Target: MBL fold metallo-hydrolase from Thermofilum (the sequence may be one domain of it).
Target sequence: MKLRYGDIVLTIEEEGVNINSEICIDVFKSTECKQHIYTRPIENTSQVMQLSPEERAETRGTRVRAFPCKPCIGNGETGGEATQSYLVKSQGFSIYFHGCRHMPCNLEGLQGEKIDILILKIGPENMSPEEASELVKTLKPALAVPLCHVPEDGHKFRDLASPYTQVVLSI
Starting binder sequence, a 72-residue minibinder and the first parent sequence: MKKLLQAKAISKDGDIEIQDLGDPDNADPKDLLKLAKAFKKLGYRAIFDARVPDPDDPTKYKQHLFELDADN

Backbone model:
Amino acid sequence: MKLRYGDIVLTIEEEGVNINSEICIDVFKSTECKQHIYTRPIENTSQVMQLSPEERAETRGTRVRAFPCKPCIGNGETGGEATQSYLVKSQGFSIYFHGCRHMPCNLEGLQGEKIDILILKIGPENMSPEEASELVKTLKPALAVPLCHVPEDGHKFRDLASPYTQVVLSI
Amino acid sequence: MKKLLQAKAISKDGDIEIQDLGDPDNADPKDLLKLAKAFKKLGYRAIFDARVPDPDDPTKYKQHLFELDADN
Repeated sequence: MKLRYGDIVLTIEEEGVNINSEICIDVFKSTECKQHIYTRPIENTSQVMQLSPEERAETRGTRVRAFPCKPCIGNGETGGEATQSYLVKSQGFSIYFHGCRHMPCNLEGLQGEKIDILILKIGPENMSPEEASELVKTLKPALAVPLCHVPEDGHKFRDLASPYTQVVLSI
Repeated sequence: MKKLLQAKAISKDGDIEIQDLGDPDNADPKDLLKLAKAFKKLGYRAIFDARVPDPDDPTKYKQHLFELDADN
């Protein structure tokens, strides 16, 4: 499914997203994306983008900021099973991809951001529909796109979150 | 919190386009009909979504969906 909102085109995959053919998050097949980043450690990949993305001032290039997820220890880092979510800024739009079971460690920093599109994974290894709807209430995105394997979870999330945001189901 | 109007256009293949249309109180029905006809020519069905703050709970919206007859 493709979703267009302003100058942003999202190709919604089963567990991930392709943003403007530039950044792919949790997309495990070959793509034309310039960068592939992941919310969880992956084995034997030549590309794992964790971080401090480059900004392109003249073009307002795509910027990526990682948000580590709980548990949050004093050093702010977790071990080899560390998970993180991503805030992508492209063409004046902010897209937050939440691919974690738990809230981000720096929730206040994220609440200071204007979020146009919230993309979030829902399922056994991710948030429940109830937890996802609480994240919606906290972040107040313009659009929310749930990534669900089970259609019932998507419908439940829509019912809970629709008073607060525009929910876009990937069928 | 302010009123919001959006067009949600859905193709037969399940592709979606969302356009922000601003305040529903300022929307001209002729412009909305023109937009719905333009989407229909592209193979999309347009549904309009007007969101108004709930007077009983300002953290929520009341949603009003409507469709215009894009057939002549």

Every statement here about structure or binding comes from computational prediction, not from measurement.

Problem: D15 lies on the binder's second strand. The mutation D15T replaces its negatively charged side chain with a small, neutral, polar one. Describe the change in predicted affinity resulting from D15T.

Solution: Predicted affinity falls by a large margin, so the parent sequence stays as it is. In the parent, the D15 side chain hydrogen-bonds to the backbone of target K2. The variant gives no reliable modelled complex, so T15's contacts can't be read. A likely reason is the loss of negative charge beside a target lysine.

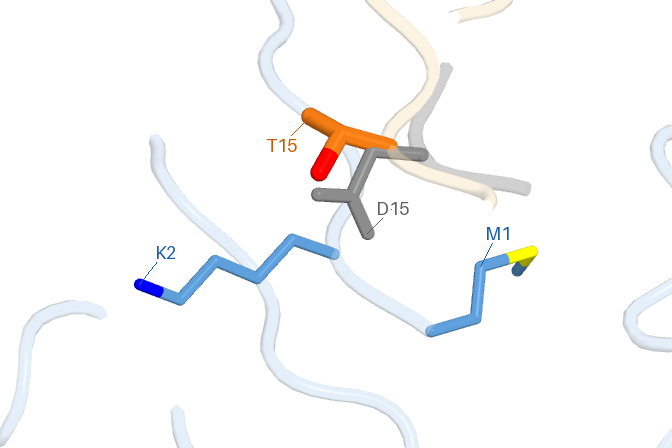
Close-up of D15T near target residues M1 and K2, with the old side chain gray, the new one orange and the target blue. In every panel, a dashed line is a polar contact in that particular model; the text goes by what most predictions agree on, which may be fewer bonds.

Problem: Two mutations arrive together in the same parent: E17Q on strand 2 makes an acidic side chain neutral, and R51E on strand 3 turns a positive charge negative. My supervisor asked me to check this, so I would be grateful for your help: is the E17Q/R51E version a better binder than the parent sequence?

Solution: No, it's predicted to be a much poorer binder, and the parent is kept. There, E17 packs against target R4, while the R51 side chain hydrogen-bonds to the backbone of target S162 and T165. The variant's complex is not modelled with confidence. Both changes alter charge, which may matter, but this pair can't show how much each contributes.

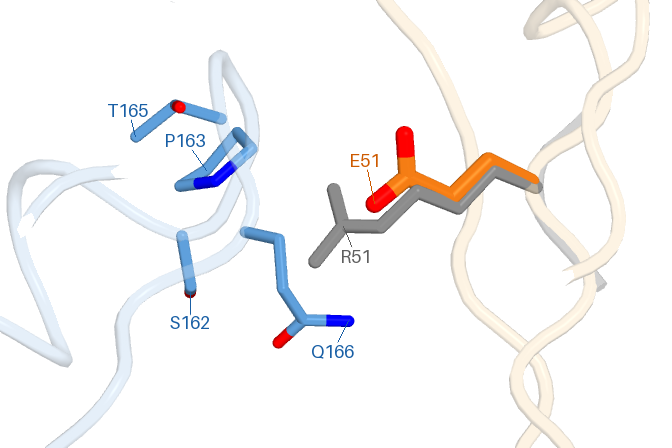
Close-up of R51E, laid onto the parent's pose, with target residues S162, P163, T165 and Q166.

Problem: Now R51 changes alone. R51S puts a short, neutral, polar side chain where a long, positively charged one stood. Which direction does binding move with R51S?

Solution: Downward, and far, according to the prediction; the parent remains the reference. R51 reaches the backbone of target S162 and T165 through hydrogen bonds. With S51 the model settles on no dependable arrangement. Serine can still form hydrogen bonds, but it is probably too short to replace arginine here.

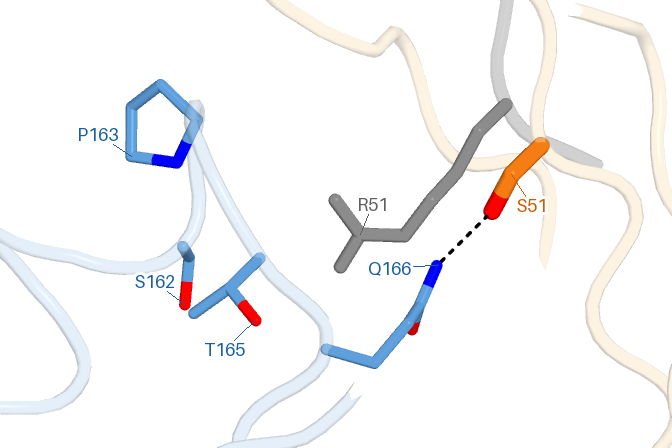
Close-up of R51S with target residues S162, P163, T165 and Q166.

Problem: R51V, in the same parent, puts a compact, greasy side chain at that position. Can you tell me whether R51V improves or worsens binding to the target?

Solution: It worsens it, with a large predicted loss, and the parent carries on unchanged. The hydrogen bonds from R51 to the backbone of target S162 and T165 are again at stake, and again no trustworthy complex is predicted. Valine's side chain can't hydrogen-bond at all, which plausibly explains the drop.

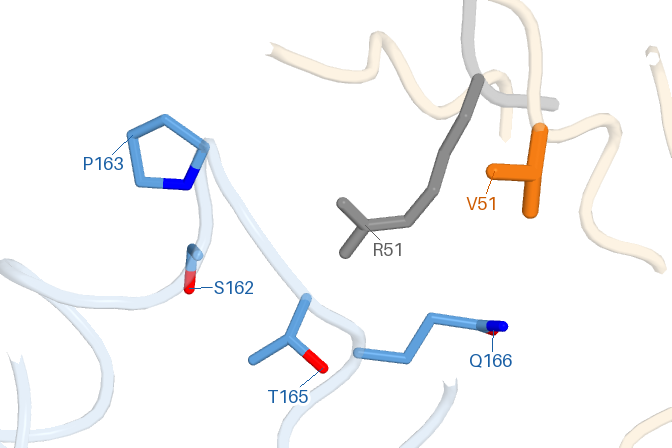
Close-up of R51V with target residues S162, P163, T165 and Q166.

Problem: R51K is a gentler swap, since lysine is also long and positively charged. Might the R51K variant be expected to bind the target more poorly?

Solution: Yes, poorer binding is predicted, though the drop is smaller than for R51S or R51V. The parent is retained. This time the complex can be read: K51 keeps a hydrogen bond to the backbone of target T165 but loses the one to S162. Positive charge and length seem to preserve part of arginine's role, while its larger polar group may be needed for the rest.

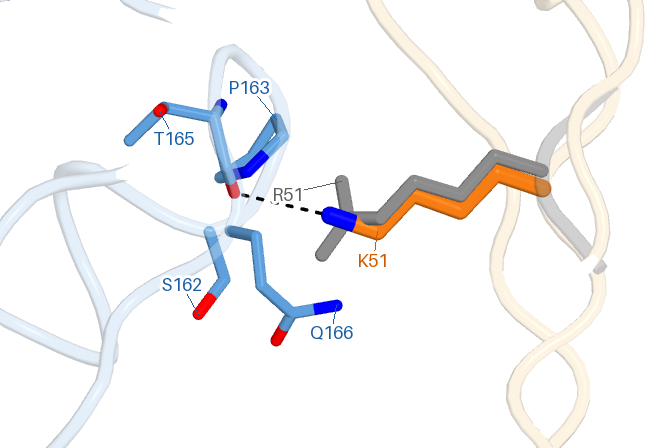
Close-up of R51K with target residues S162, P163, T165 and Q166.

Problem: E17Q returns, this time without a partner. The side chain keeps nearly the same size and loses its negative charge. Describe the change in predicted affinity resulting from E17Q.

Solution: Predicted affinity falls steeply, and the parent sequence holds. E17 packs against target R4, and the variant yields no confident complex in which to see what Q17 does. Because size hardly changes, the missing attraction between opposite charges is the likely cause. The result also shows that E17Q alone is enough for a large predicted loss, so the earlier pair's failure need not be due to R51E.

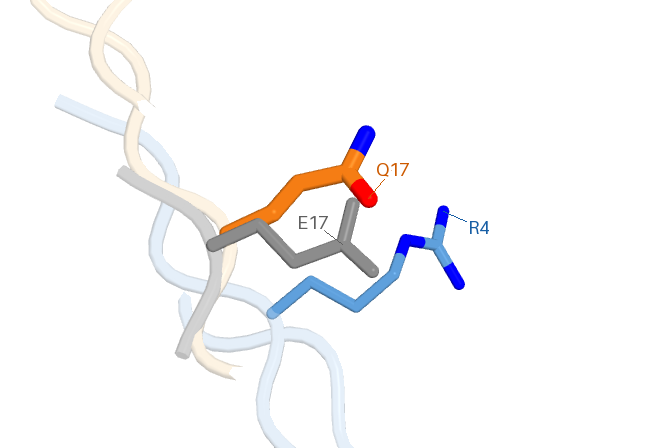
Close-up of E17Q with target residue R4.

Problem: Two strand 2 mutations come together in the parent. D15N removes a negative charge, and I18V trims a greasy side chain slightly. My supervisor has another one for me to check: is the D15N/I18V version a better binder than the parent sequence?

Solution: No, it's a far poorer binder by prediction, and the parent stays. D15 hydrogen-bonds to the backbone of target K2. I18 packs against target L3, Y5 and L143, and its backbone pairs with that of R4. None of this can be followed in the variant, whose complex is uncertain. Lost charge at 15 and lost bulk at 18 are both possible reasons, and the pair doesn't separate them.

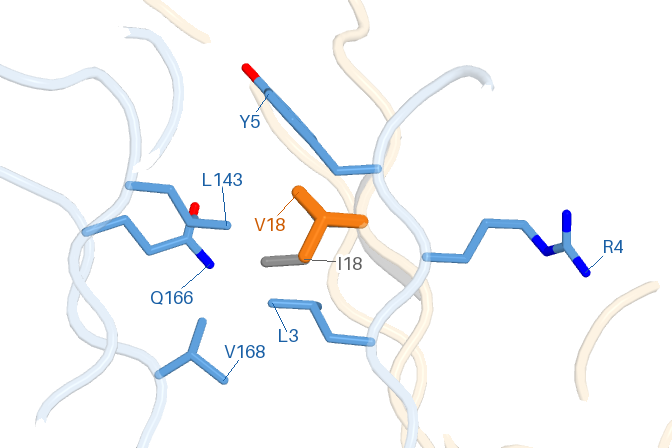
Close-up of I18V with target residues L3, R4, Y5, L143, Q166 and V168.

Problem: K8 sits on the binder's first strand. K8S exchanges its long, charged side chain for a short, neutral one. Which direction does binding move with K8S?

Solution: Downward, in a clear but not drastic predicted change, so the parent is still the one to beat. S8 keeps the hydrogen bond to target Q166 that K8 makes. The losses lie around it: binder Q6 and D49 no longer hydrogen-bond to Q166, and R51 no longer does so to the backbone of S162. The shorter side chain may leave this neighborhood less well held.

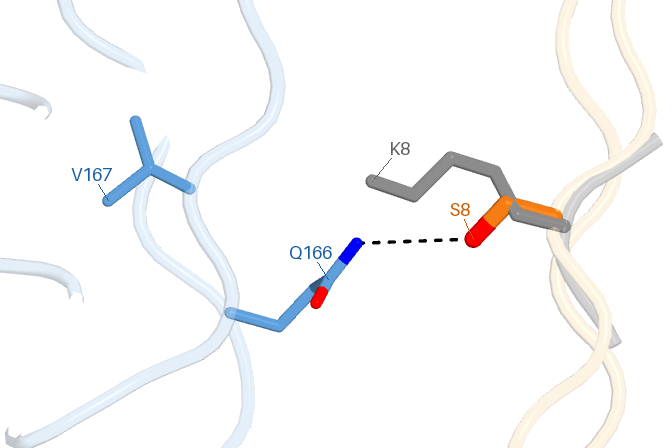
Close-up of K8S with target residues Q166 and V167.

Problem: D15K reverses a charge on strand 2, while D20N neutralizes another further along the same strand. Can you tell me whether D15K/D20N, made in the parent, improves or worsens binding to the target?

Solution: It worsens it, and the predicted loss is large; the parent is untouched. D15 hydrogen-bonds to the backbone of target K2, and D20 both hydrogen-bonds to and packs on target Y5. The variant has no well-defined modelled complex. A lysine placed near target K2 would probably be repelled, but D20N may contribute too.

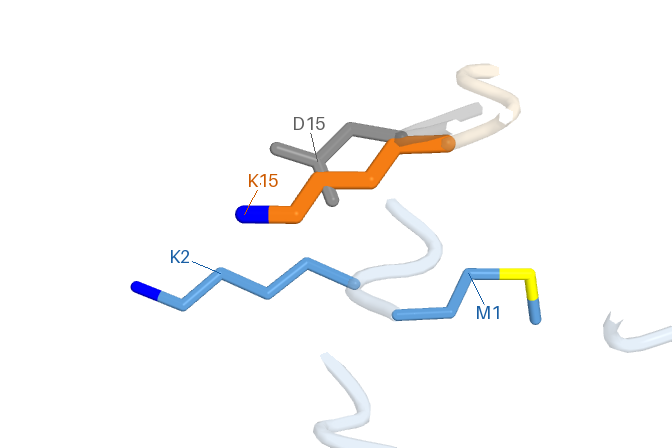
Close-up of D15K, laid onto the parent's pose, with target residues M1 and K2.

Problem: Two strand 1 mutations are combined. Q6R brings in a longer, positively charged side chain, and K8Q removes a positive charge but stays polar. Might the Q6R/K8Q variant be expected to bind the target more poorly?

Solution: No; it is predicted to bind better, and it becomes the new parent sequence. Q6 hydrogen-bonds only to target Q166. R6 keeps that bond and adds a hydrogen bond to the backbone of target A142, along with packing on A142. Q8 keeps K8's hydrogen bond to Q166, while binder D49 loses its own. R6's longer reach is a likely benefit, though the share due to K8Q is unknown.

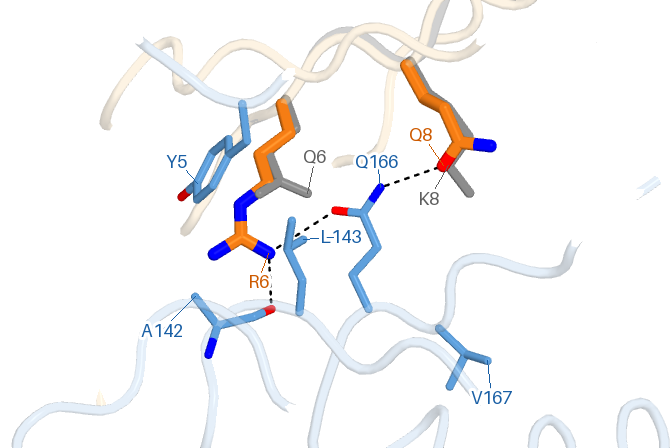
Close-up of Q6R/K8Q with target residues Y5, A142, L143, Q166 and V167.

Problem: In the new parent, which carries R6 and Q8, D49H on strand 3 replaces a small acidic side chain with a larger aromatic one. Describe the change in predicted affinity resulting from D49H.

Solution: Predicted affinity holds roughly steady, so the mutation is not carried forward. D49 has only a marginal contact with target Q166 in this parent, whereas H49 packs against it. Binder R6 also gains a hydrogen bond to target Y5, and R51 gains packing on T165. These contacts look favorable, and they don't explain why the prediction fails to improve.

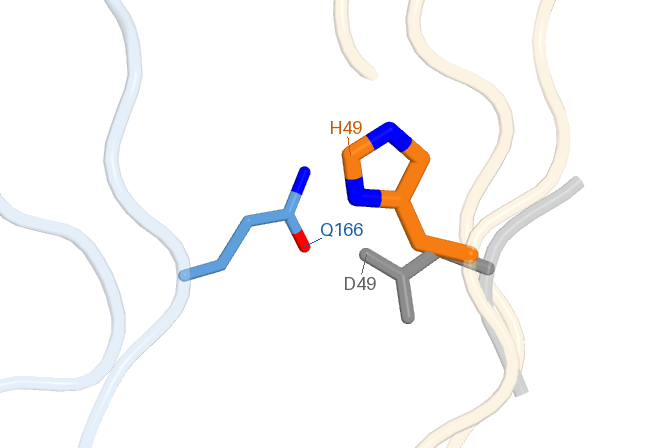
Close-up of D49H with target residue Q166.

Problem: D20A, in the same parent, cuts an acidic strand 2 side chain down to a small, nonpolar stub. My supervisor would like this one checked as well: is the D20A version a better binder than the parent sequence?

Solution: No, it's predicted to be a much poorer binder, and the parent remains. D20 hydrogen-bonds to target Y5 and packs on it. The variant's complex can't be placed with confidence. Alanine's side chain has no polar group to bond with Y5 and little surface to cover it, which is a reasonable explanation for the loss.

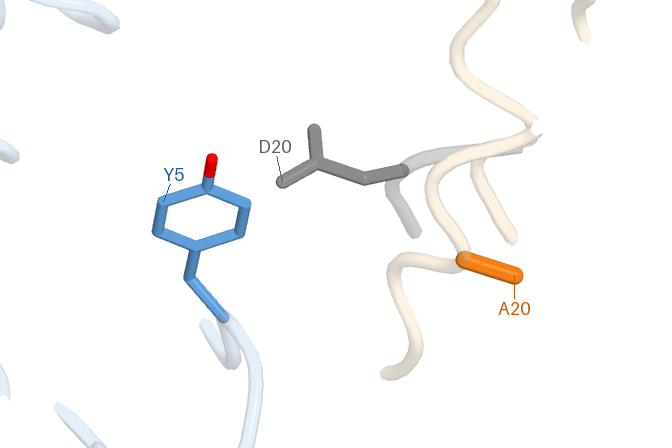
Close-up of D20A, laid onto the parent's pose, with target residue Y5.

Problem: I18E puts a charged side chain in place of a greasy one on strand 2, and D49E lengthens an acidic side chain on strand 3. Which direction does binding move with I18E/D49E?

Solution: Sharply downward in the prediction, leaving the parent in place. I18 packs against target L3, Y5 and L143 and pairs through its backbone with R4, whereas D49 hardly meets Q166. No reliable complex emerges for the variant. Charge set against a largely greasy patch is the probable problem, although D49E was not tested separately.

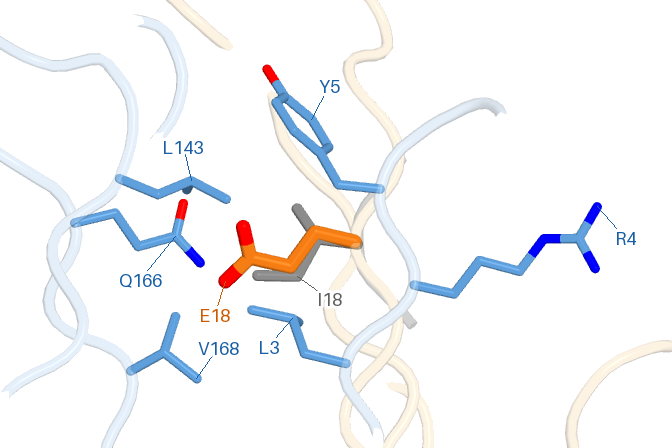
Close-up of I18E, laid onto the parent's pose, with target residues L3, R4, Y5, L143, Q166 and V168.

Problem: L4I, on strand 1, swaps one greasy side chain for another of the same size but different branching. Can you tell me whether L4I improves or worsens binding to the target?

Solution: It improves it, by prediction, and I4 joins R6 and Q8 in the new parent sequence. Neither L4 nor I4 has a lasting contact with the target. The visible change is nearby, where binder R6 gains packing on target L143. The effect may therefore be indirect, but the contacts don't establish how it arises.

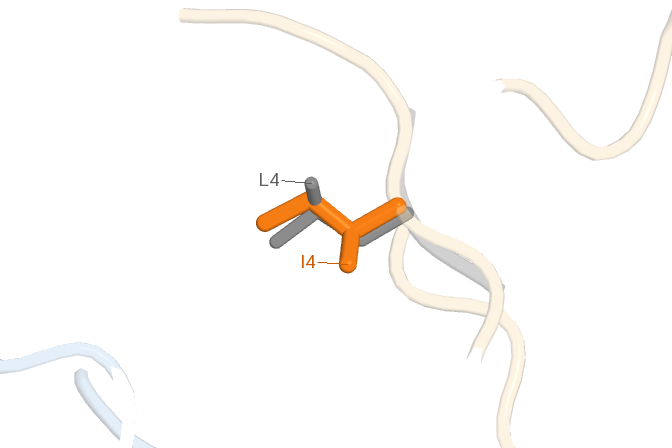
Close-up of L4I, with no target residue close enough to be drawn.

Problem: R6Q restores the original residue at position 6, while I4 and Q8 stay. Might the R6Q variant be expected to bind the target more poorly?

Solution: Yes, much poorer binding is predicted, and the parent keeps R6. That arginine hydrogen-bonds to the backbone of target A142 and to Q166, and packs on L143. Q6 only grazes Y5 and Q166. Binder Y61 gains packing on P163, which evidently doesn't compensate in the prediction. Glutamine's shorter, uncharged side chain probably can't cover the same ground.

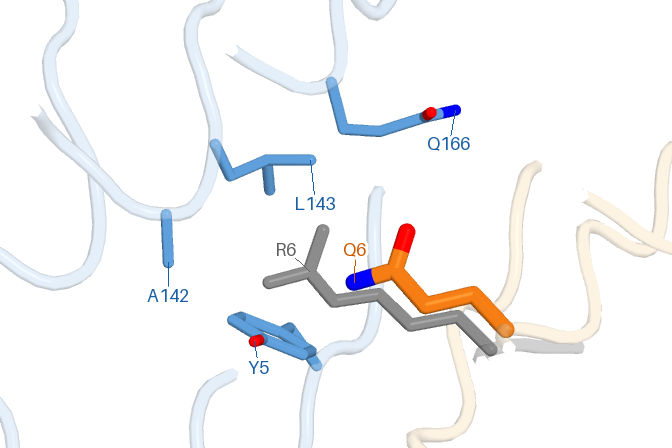
Close-up of R6Q with target residues Y5, A142, L143 and Q166.

Problem: R6T shortens the strand 1 arginine to a small polar residue, and Q19E adds a negative charge on strand 2. Describe the change in predicted affinity resulting from R6T/Q19E.

Solution: Predicted affinity falls heavily, and the parent is kept. T6 retains a hydrogen bond to target Q166 but loses R6's contacts with A142 and L143. Position 19 has no lasting target contact before or after. Elsewhere, binder I18 stops packing on L143, and D20 loses both its hydrogen bond to Y5 and its packing there. The short T6 side chain may be partly responsible, but Q19E can't be ruled out.

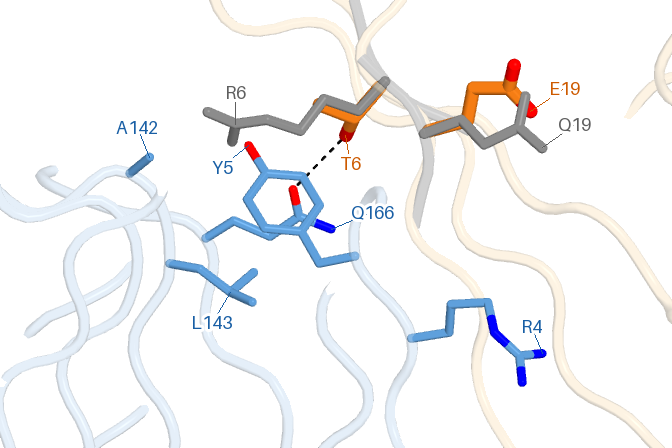
Close-up of R6T/Q19E with target residues R4, Y5, A142, L143 and Q166.

Problem: E17K reverses a charge on strand 2, and D49P places a rigid, nonpolar residue on strand 3. One more check for my supervisor: is the E17K/D49P version a better binder than the parent sequence?

Solution: No, it's a far poorer binder by prediction, so neither mutation is carried on. E17's packing on target R4 shrinks to a faint touch from K17, plausibly because like charges repel. P49 does pack on Q166. R6 gains a hydrogen bond to Y5 and one from its backbone to Q166, but its side-chain bond to Q166 disappears, as do Q8's bond to Q166 and I16's packing on L3. The two mutations' shares remain unresolved.

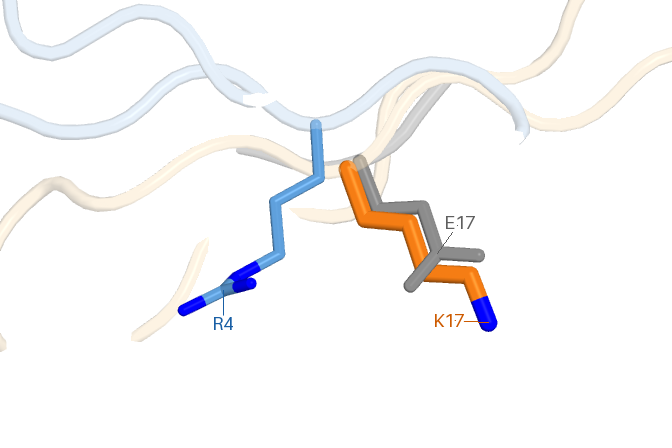
Close-up of E17K with target residue R4.

Problem: D49H is tried again, now in the parent that carries I4, R6 and Q8. Which direction does binding move with D49H?

Solution: Upward, by a plain predicted margin, and H49 enters the parent sequence. D49 scarcely meets target Q166, whereas H49 both hydrogen-bonds to it and packs on it. Binder R51 also gains packing on T165. Histidine's aromatic, polar ring suits both kinds of contact. In the earlier parent, with L4, H49 packed on Q166 without the hydrogen bond, and the prediction stayed flat.

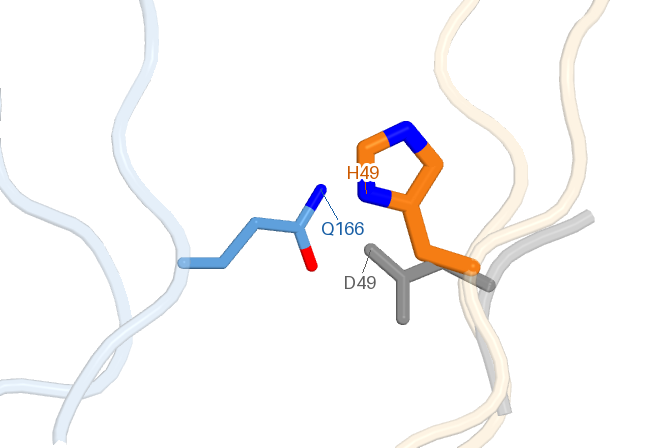
Close-up of D49H with target residue Q166.

The best design overall carries L4I, Q6R, K8Q and D49H, and is predicted to bind far better than the starting one.
Final binder sequence: MKKILRAQAISKDGDIEIQDLGDPDNADPKDLLKLAKAFKKLGYRAIFHARVPDPDDPTKYKQHLFELDADN

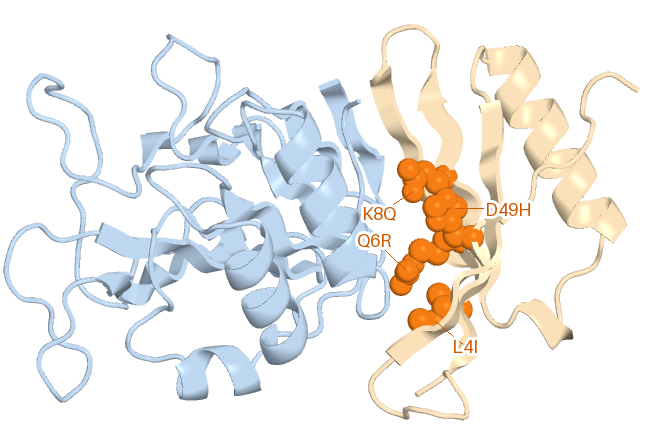
The whole final complex, with the target pale blue, the binder pale orange, and the side chains that differ from the start shown as orange spheres.

What does this target want from a binder? On strand 2, the predictions favor acidic side chains at 15, 17 and 20, facing target K2, R4 and Y5. Losing the charge at 15 or 17 is costly in every variant tried, and so is D20A. Between them, position 18 favors a greasy residue as large as isoleucine to cover L3, Y5 and L143; the smaller and charged replacements both fail, though each was tested alongside another mutation.

On strand 3, position 51 favors arginine, which hydrogen-bonds to the backbone of S162 and T165. Lysine is a partial substitute, while short or greasy residues should be avoided, and probably acidic ones too. Position 49 favors histidine against Q166, but its predicted benefit depends on the surrounding sequence.

On strand 1, position 6 favors a long, positively charged arginine that can reach L143 and Q166; glutamine loses much of that once the neighboring changes are in place. Position 8 favors a polar side chain longer than serine, with glutamine's own contribution unproven. Position 4 favors isoleucine over leucine despite having no direct contact. I16, K60 and Y61 also touch the target in the final model, but they were never varied, so their importance remains open.